Client: The target is a MaoC-like domain-containing protein from Rhodospirillales: MSSAVAAYTFDQLVPGQVVAFEHTITEAEIDAFSALSGDISPLHISDEFAHDLGFPGRVAHGALMTALVSRLFGVHLPGRYCLVQSLAMTYLVPVHAGDRLELSARVKQLSEAVRSFSADVGVIRLADDVLVARGKAQIGFTA

The starting nanobody is: QVQLQESGGGLVQPGGSLRLSCAASGTSYRLRYMGWYRQAPGKERELVASIDRISPLEYAESVEGRFTISRDNVKNTLYLQMNSLKPEDTAMYYCRDRVNGSWGQGTQVTVSS

Co-folded model of the target and the binder:
Amino acid sequence: MSSAVAAYTFDQLVPGQVVAFEHTITEAEIDAFSALSGDISPLHISDEFAHDLGFPGRVAHGALMTALVSRLFGVHLPGRYCLVQSLAMTYLVPVHAGDRLELSARVKQLSEAVRSFSADVGVIRLADDVLVARGKAQIGFTA
Amino acid sequence: QVQLQESGGGLVQPGGSLRLSCAASGTSYRLRYMGWYRQAPGKERELVASIDRISPLEYAESVEGRFTISRDNVKNTLYLQMNSLKPEDTAMYYCRDRVNGSWGQGTQVTVSS
Repeated sequence: MSSAVAAYTFDQLVPGQVVAFEHTITEAEIDAFSALSGDISPLHISDEFAHDLGFPGRVAHGALMTALVSRLFGVHLPGRYCLVQSLAMTYLVPVHAGDRLELSARVKQLSEAVRSFSADVGVIRLADDVLVARGKAQIGFTA
Repeated sequence: QVQLQESGGGLVQPGGSLRLSCAASGTSYRLRYMGWYRQAPGKERELVASIDRISPLEYAESVEGRFTISRDNVKNTLYLQMNSLKPEDTAMYYCRDRVNGSWGQGTQVTVSS
């Protein structure tokens, strides 16, 4: 079942508007991201290496989290006409395969002059409600 | 889709208090991104108070210090405690799931002497 890509225009946005989705990180996704990015650092690909450093298992790339964040804007808010102008992320807590996450973005400031908006981004591990990453974005429109 | 039912409105004298309730059904969403909005006659709806998973509680300047938003995840209910009510608080009050954007029928609050 295909999820529709949203098609908000700037004038349809509401201050405080939120988009969110849940995602469970898998080992296959970490492996696919290593292959795509070329980031084969042992922390991402070797459970033994991660265990030796005191982690419960290999760590998902911070950039994988950022790739999932891109879906908030490119699919959900605003979707079709989205142009990400900037996205800055801070990674606070390591994420592992099996972690259930909630990714969210909240519209903060709408700028009529340039017809763009700022958003706050959060990534929360649902098992214990821990903020594992946060970010700020500036989002424009292609049309 | 979340279904929302507001209650607890009424007529109250200035300086009085009311507690609004918003019962949520149709999902196990846990009231993660909720807000109370109000609409006075002839005005647009405004966000009065919001509760997020990852941010502090936020309040409109006109109600800060007088209103408190809270939730009870066991009862799946959102609350708005309104103290020191003023005639300017007279409005239809709505709870909203800020992700889905659906509006309920609202509950009327009237503050008059």

Consultant: All structures and binding effects here are computed, not measured, and may be mistaken.

Client: Numbering each chain sequentially, binder Y29 grazes target A20, and binder D52 forms a salt bridge with target R106. What happens to binding with Y29P and D52G?

Consultant: It's predicted to weaken, so the parent sequence stays. No reliable binding pose emerges. Proline may constrain CDR1 while glycine loosens CDR2, but this round can't separate them.

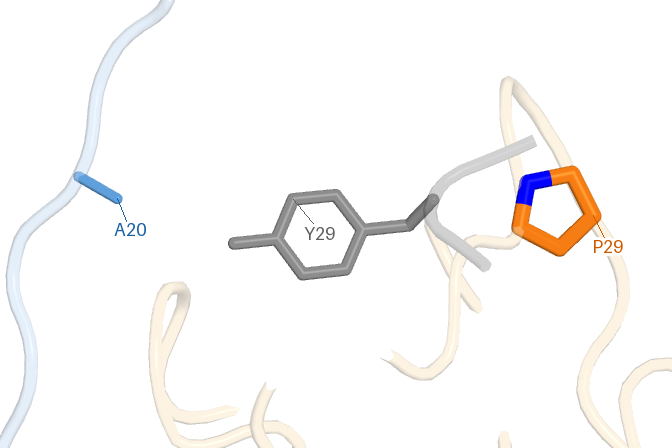
Y29P overlaid on the earlier pose near target A20, with the old side chain gray, the new one orange and target residues blue. These views use one predicted model apiece and draw its polar contacts as dashes; the text counts only contacts that most of the models share.

Client: In CDR3, R98 hydrogen-bonds to the backbones of target G16 and V18, close to the target's positive R106. Both it and binder V99 rest against V18. Evaluate R98K with V99I: better, worse or equivalent?

Consultant: A worse binder, as modelled, with no dependable placement. Both mutations are conservative, and the contacts don't explain the loss.

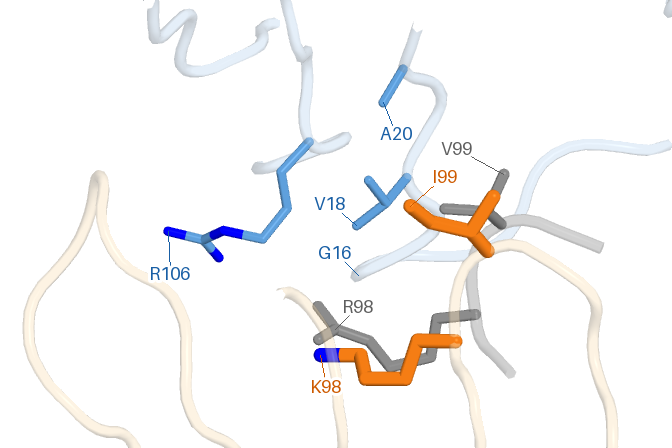
R98K and V99I beside target G16, V18, A20 and R106.

Client: In CDR1, Y29 skims target A20, while Y33 lies against target V18, E102 and S104 and hydrogen-bonds to E102. Up, down or flat after Y29F and Y33F?

Consultant: Down, in the prediction, and the pose is uncertain. Both rings lose their hydroxyl. Y33's hydrogen bond makes it the likelier culprit, though either could matter.

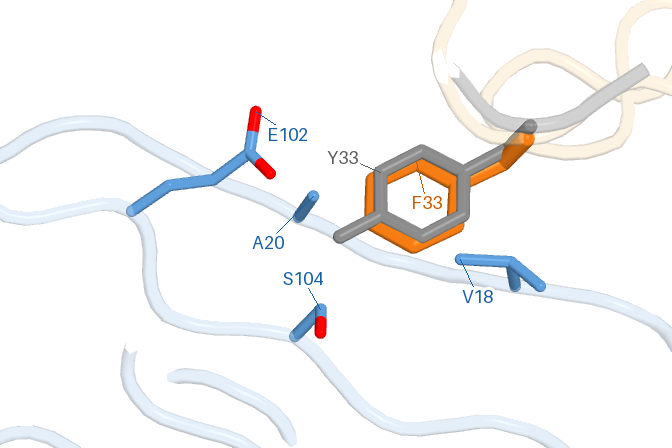
Y33F beside target V18, A20, E102 and S104.

Client: D52 in CDR2 pairs with target R106. Is D52E harmful or helpful?

Consultant: Harmful, the prediction suggests, with no clear docking. The charge is preserved, so the longer side chain may fit poorly.

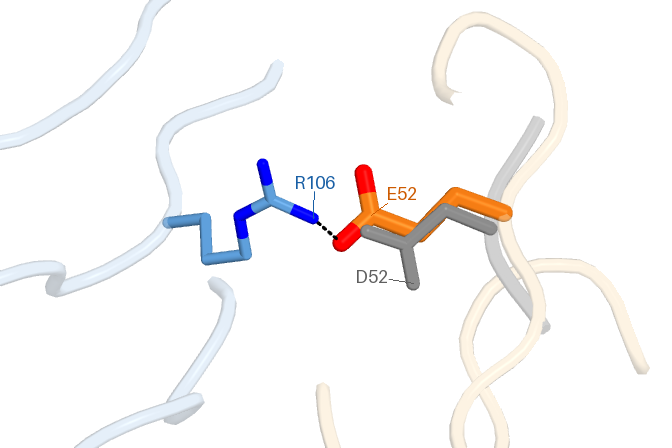
D52E beside target R106.

Client: What happens with Y33F alone, at the tyrosine that hydrogen-bonds to target E102?

Consultant: Predicted binding gets weaker, and no trustworthy pose appears. This isolates the hydroxyl, suggesting that the ring alone isn't enough beside that carboxylate.

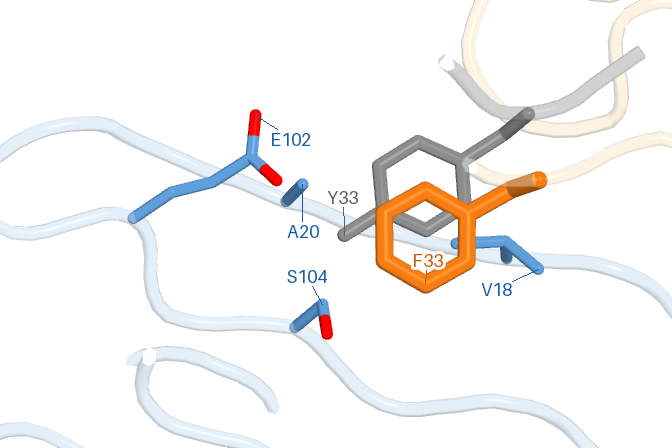
Y33F with target V18, A20, E102 and S104.

Client: Binder Y29 brushes target A20, and Y33 covers target V18, E102 and S104. Is Y29M with Y33L better, worse or equivalent?

Consultant: Worse, as computed, with the complex unresolved. Leucine offers neither a ring nor a hydrogen-bonding side chain, which may explain it, but methionine could contribute.

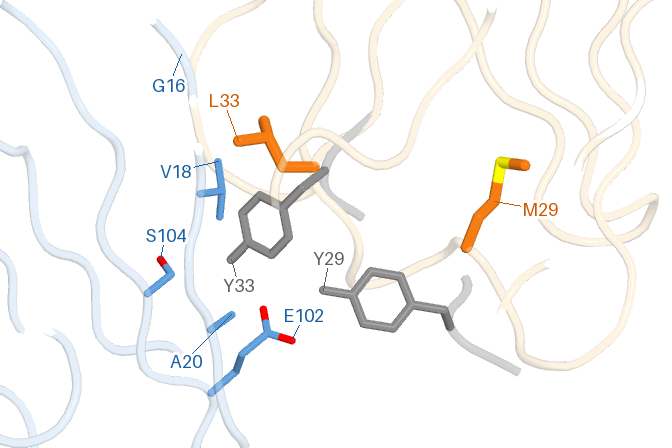
Y33L and Y29M overlaid on the earlier pose near target G16, V18, A20, E102 and S104.

Client: Y33W puts a larger ring where tyrosine meets target V18, E102 and S104. Up, down or flat?

Consultant: Predicted binding goes down, without a convincing pose. Tryptophan can donate a hydrogen bond, but its bulk and donor position probably don't suit this spot.

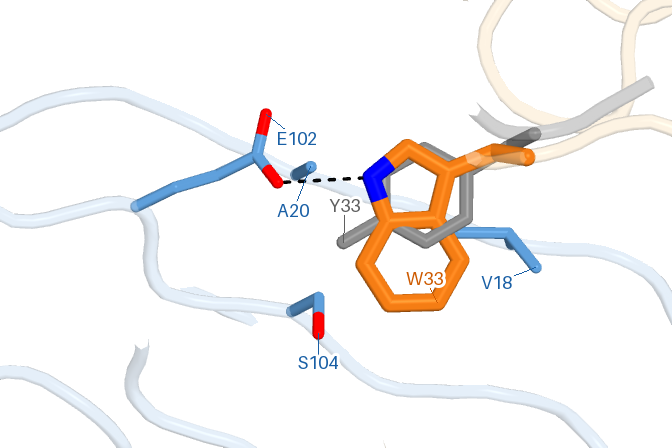
Y33W beside target V18, A20, E102 and S104.

Client: R53 in CDR2 forms salt bridges with target E102 and D129 and leans on I124. Is R53Y harmful or helpful?

Consultant: Harmful, by the prediction, and the binder's position becomes doubtful. Neutral tyrosine presumably can't replace a positive charge between two acidic residues.

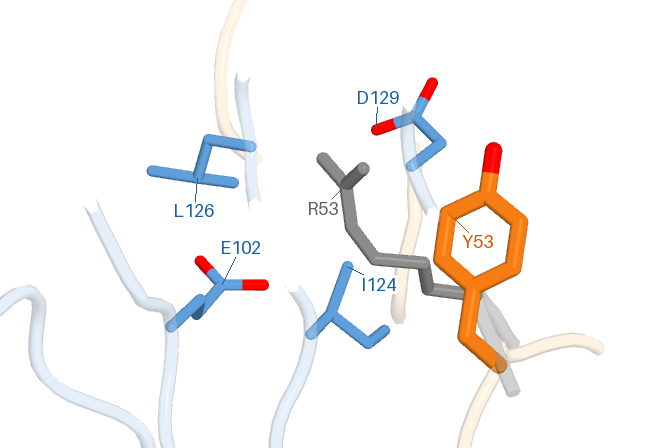
R53Y beside target E102, I124, L126 and D129.

Client: Binder Y33 hydrogen-bonds to target E102, and binder R98 to the target backbone at G16 and V18. What happens if we go with Y33L and R98V?

Consultant: Binding is expected to weaken, and no firm pose results. Losing Y33 could be enough to explain that, so we learn little about valine at 98.

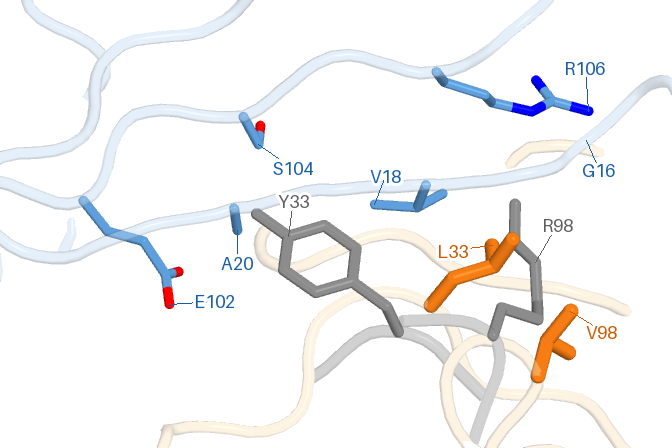
Y33L and R98V beside target G16, V18, A20, E102, S104 and R106.

Client: Evaluate Y33E, replacing the ring that sits against target V18, E102 and S104: better, worse or equivalent?

Consultant: A worse predicted binder, with no credible arrangement on the target. Glutamate gives up the ring and probably repels E102. The parent sequence is still the starting one.

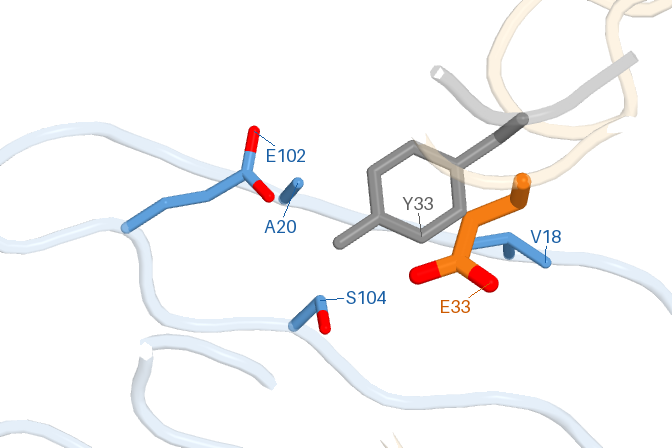
Y33E beside target V18, A20, E102 and S104.

Client: Binder R98 holds the target backbone at G16 and V18, near R106, and binder V99 touches only V18. Up, down or flat after R98N and V99L?

Consultant: Up, by a large predicted margin, and this becomes the parent sequence. N98 keeps the backbone hydrogen bonds and nestles against G16 and V18, while L99 spans target V18, V19 and A20. Binder I54 also shifts from target I124 to S104, A105 and R106. Asparagine plausibly relieves repulsion from R106 while leucine covers more of the hydrophobic strand, but neither can take the credit alone.

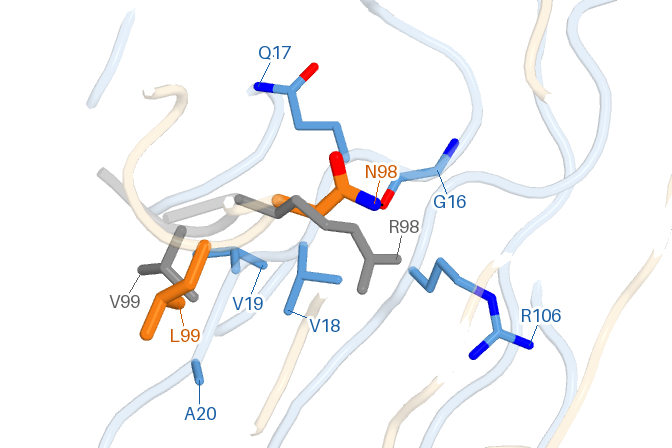
R98N and V99L beside target G16, Q17, V18, V19, A20 and R106.

Client: G101 in CDR3 has no consistent contact with the target. Is G101N harmful or helpful?

Consultant: Harmful, as modelled against the new parent sequence. N101 finds no steady partner either, and the binder's framework Y37 loses its packing against target V14. Glycine may permit a loop shape that asparagine disturbs.

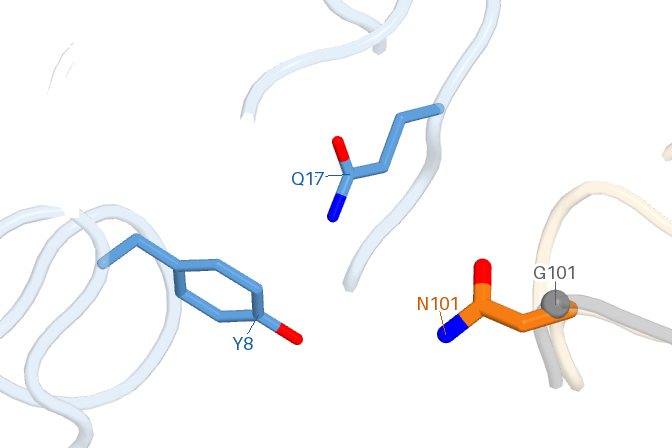
G101N with target Y8 and Q17.

Client: Binder D52 now lies against target R106 as well as pairing with its charge. What happens with D52G alone?

Consultant: Predicted binding improves, so D52G joins the parent sequence. G52 makes no lasting contact, but binder R53 gains target L126, and binder I54 trades S104, A105 and R106 for I124 and D129. Glycine may let CDR2 settle in a way that outweighs the salt bridge. The first round's loss may therefore reflect Y29P or the earlier CDR3.

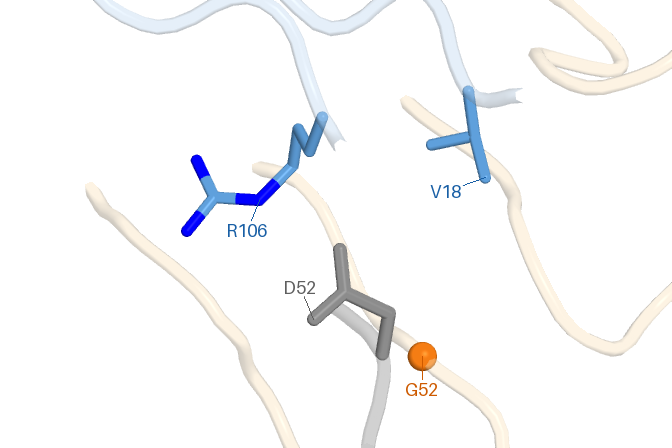
D52G with target V18 and R106.

Client: Binder Y33 still meets target V18 and S104 and hydrogen-bonds to E102. Is Y33R better, worse or equivalent?

Consultant: Far worse, in the prediction, with no reliable pose. Arginine's charge complements E102, but its flexible chain probably can't reproduce tyrosine's fit.

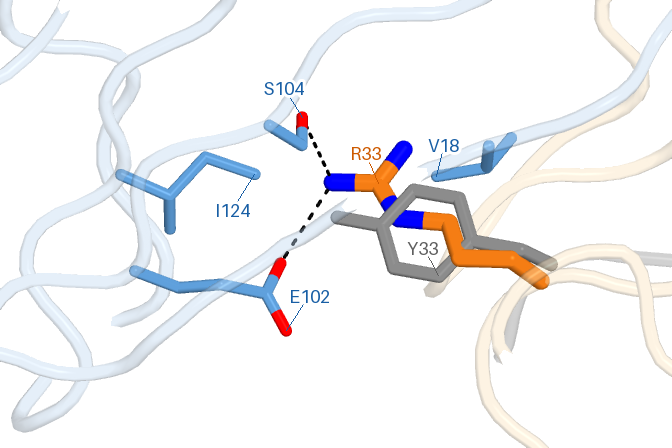
Y33R beside target V18, E102, S104 and I124.

Client: R32 in CDR1 forms a salt bridge with target E102. Up, down or flat after R32K?

Consultant: Roughly flat, as computed, so the parent sequence keeps R32. Lysine makes the same salt bridge, suggesting that either positive side chain serves.

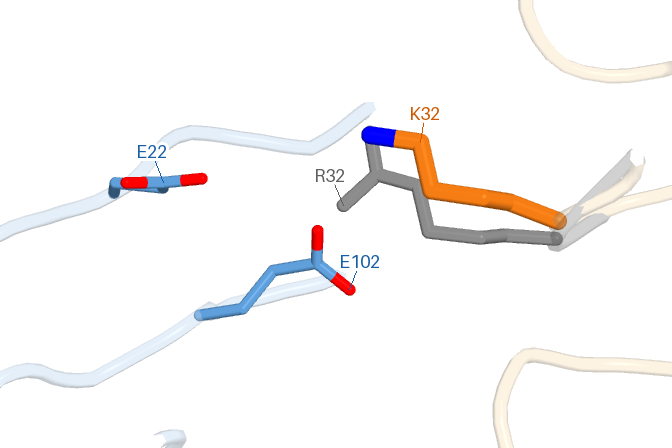
R32K beside target E22 and E102.

Client: Which design comes out best overall?

Consultant: The one carrying D52G, R98N and V99L, which has a confidently modelled interface and is predicted to bind far better than the start: QVQLQESGGGLVQPGGSLRLSCAASGTSYRLRYMGWYRQAPGKERELVASIGRISPLEYAESVEGRFTISRDNVKNTLYLQMNSLKPEDTAMYYCRDNLNGSWGQGTQVTVSS

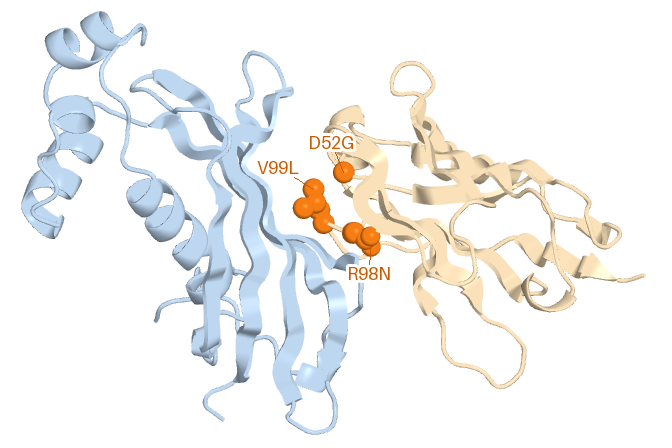
The final complex, with the target pale blue, the binder pale orange and the mutations D52G, R98N and V99L as orange spheres.

Client: What does this target want from a binder?

Consultant: Around target E102, the predictions favor tyrosine at binder position 33, arginine at 53, and arginine or lysine at 32. Along the target's G16 to V19 strand, they favor neutral N98 hydrogen-bonding to the backbone together with hydrophobic L99. Binder Y37 and R96 cover target V14.

In CDR2, with that CDR3 in place, they favor glycine at 52, with R53 and I54 against target I124, while binder L57 and E58 engage target R106, the latter through a salt bridge.

They argue against replacing Y33, even with another aromatic residue, and against R53Y, D52E and G101N. Small residues deserve attention too: positions 52 and 101 appear to shape the interface even without steadily touching the target.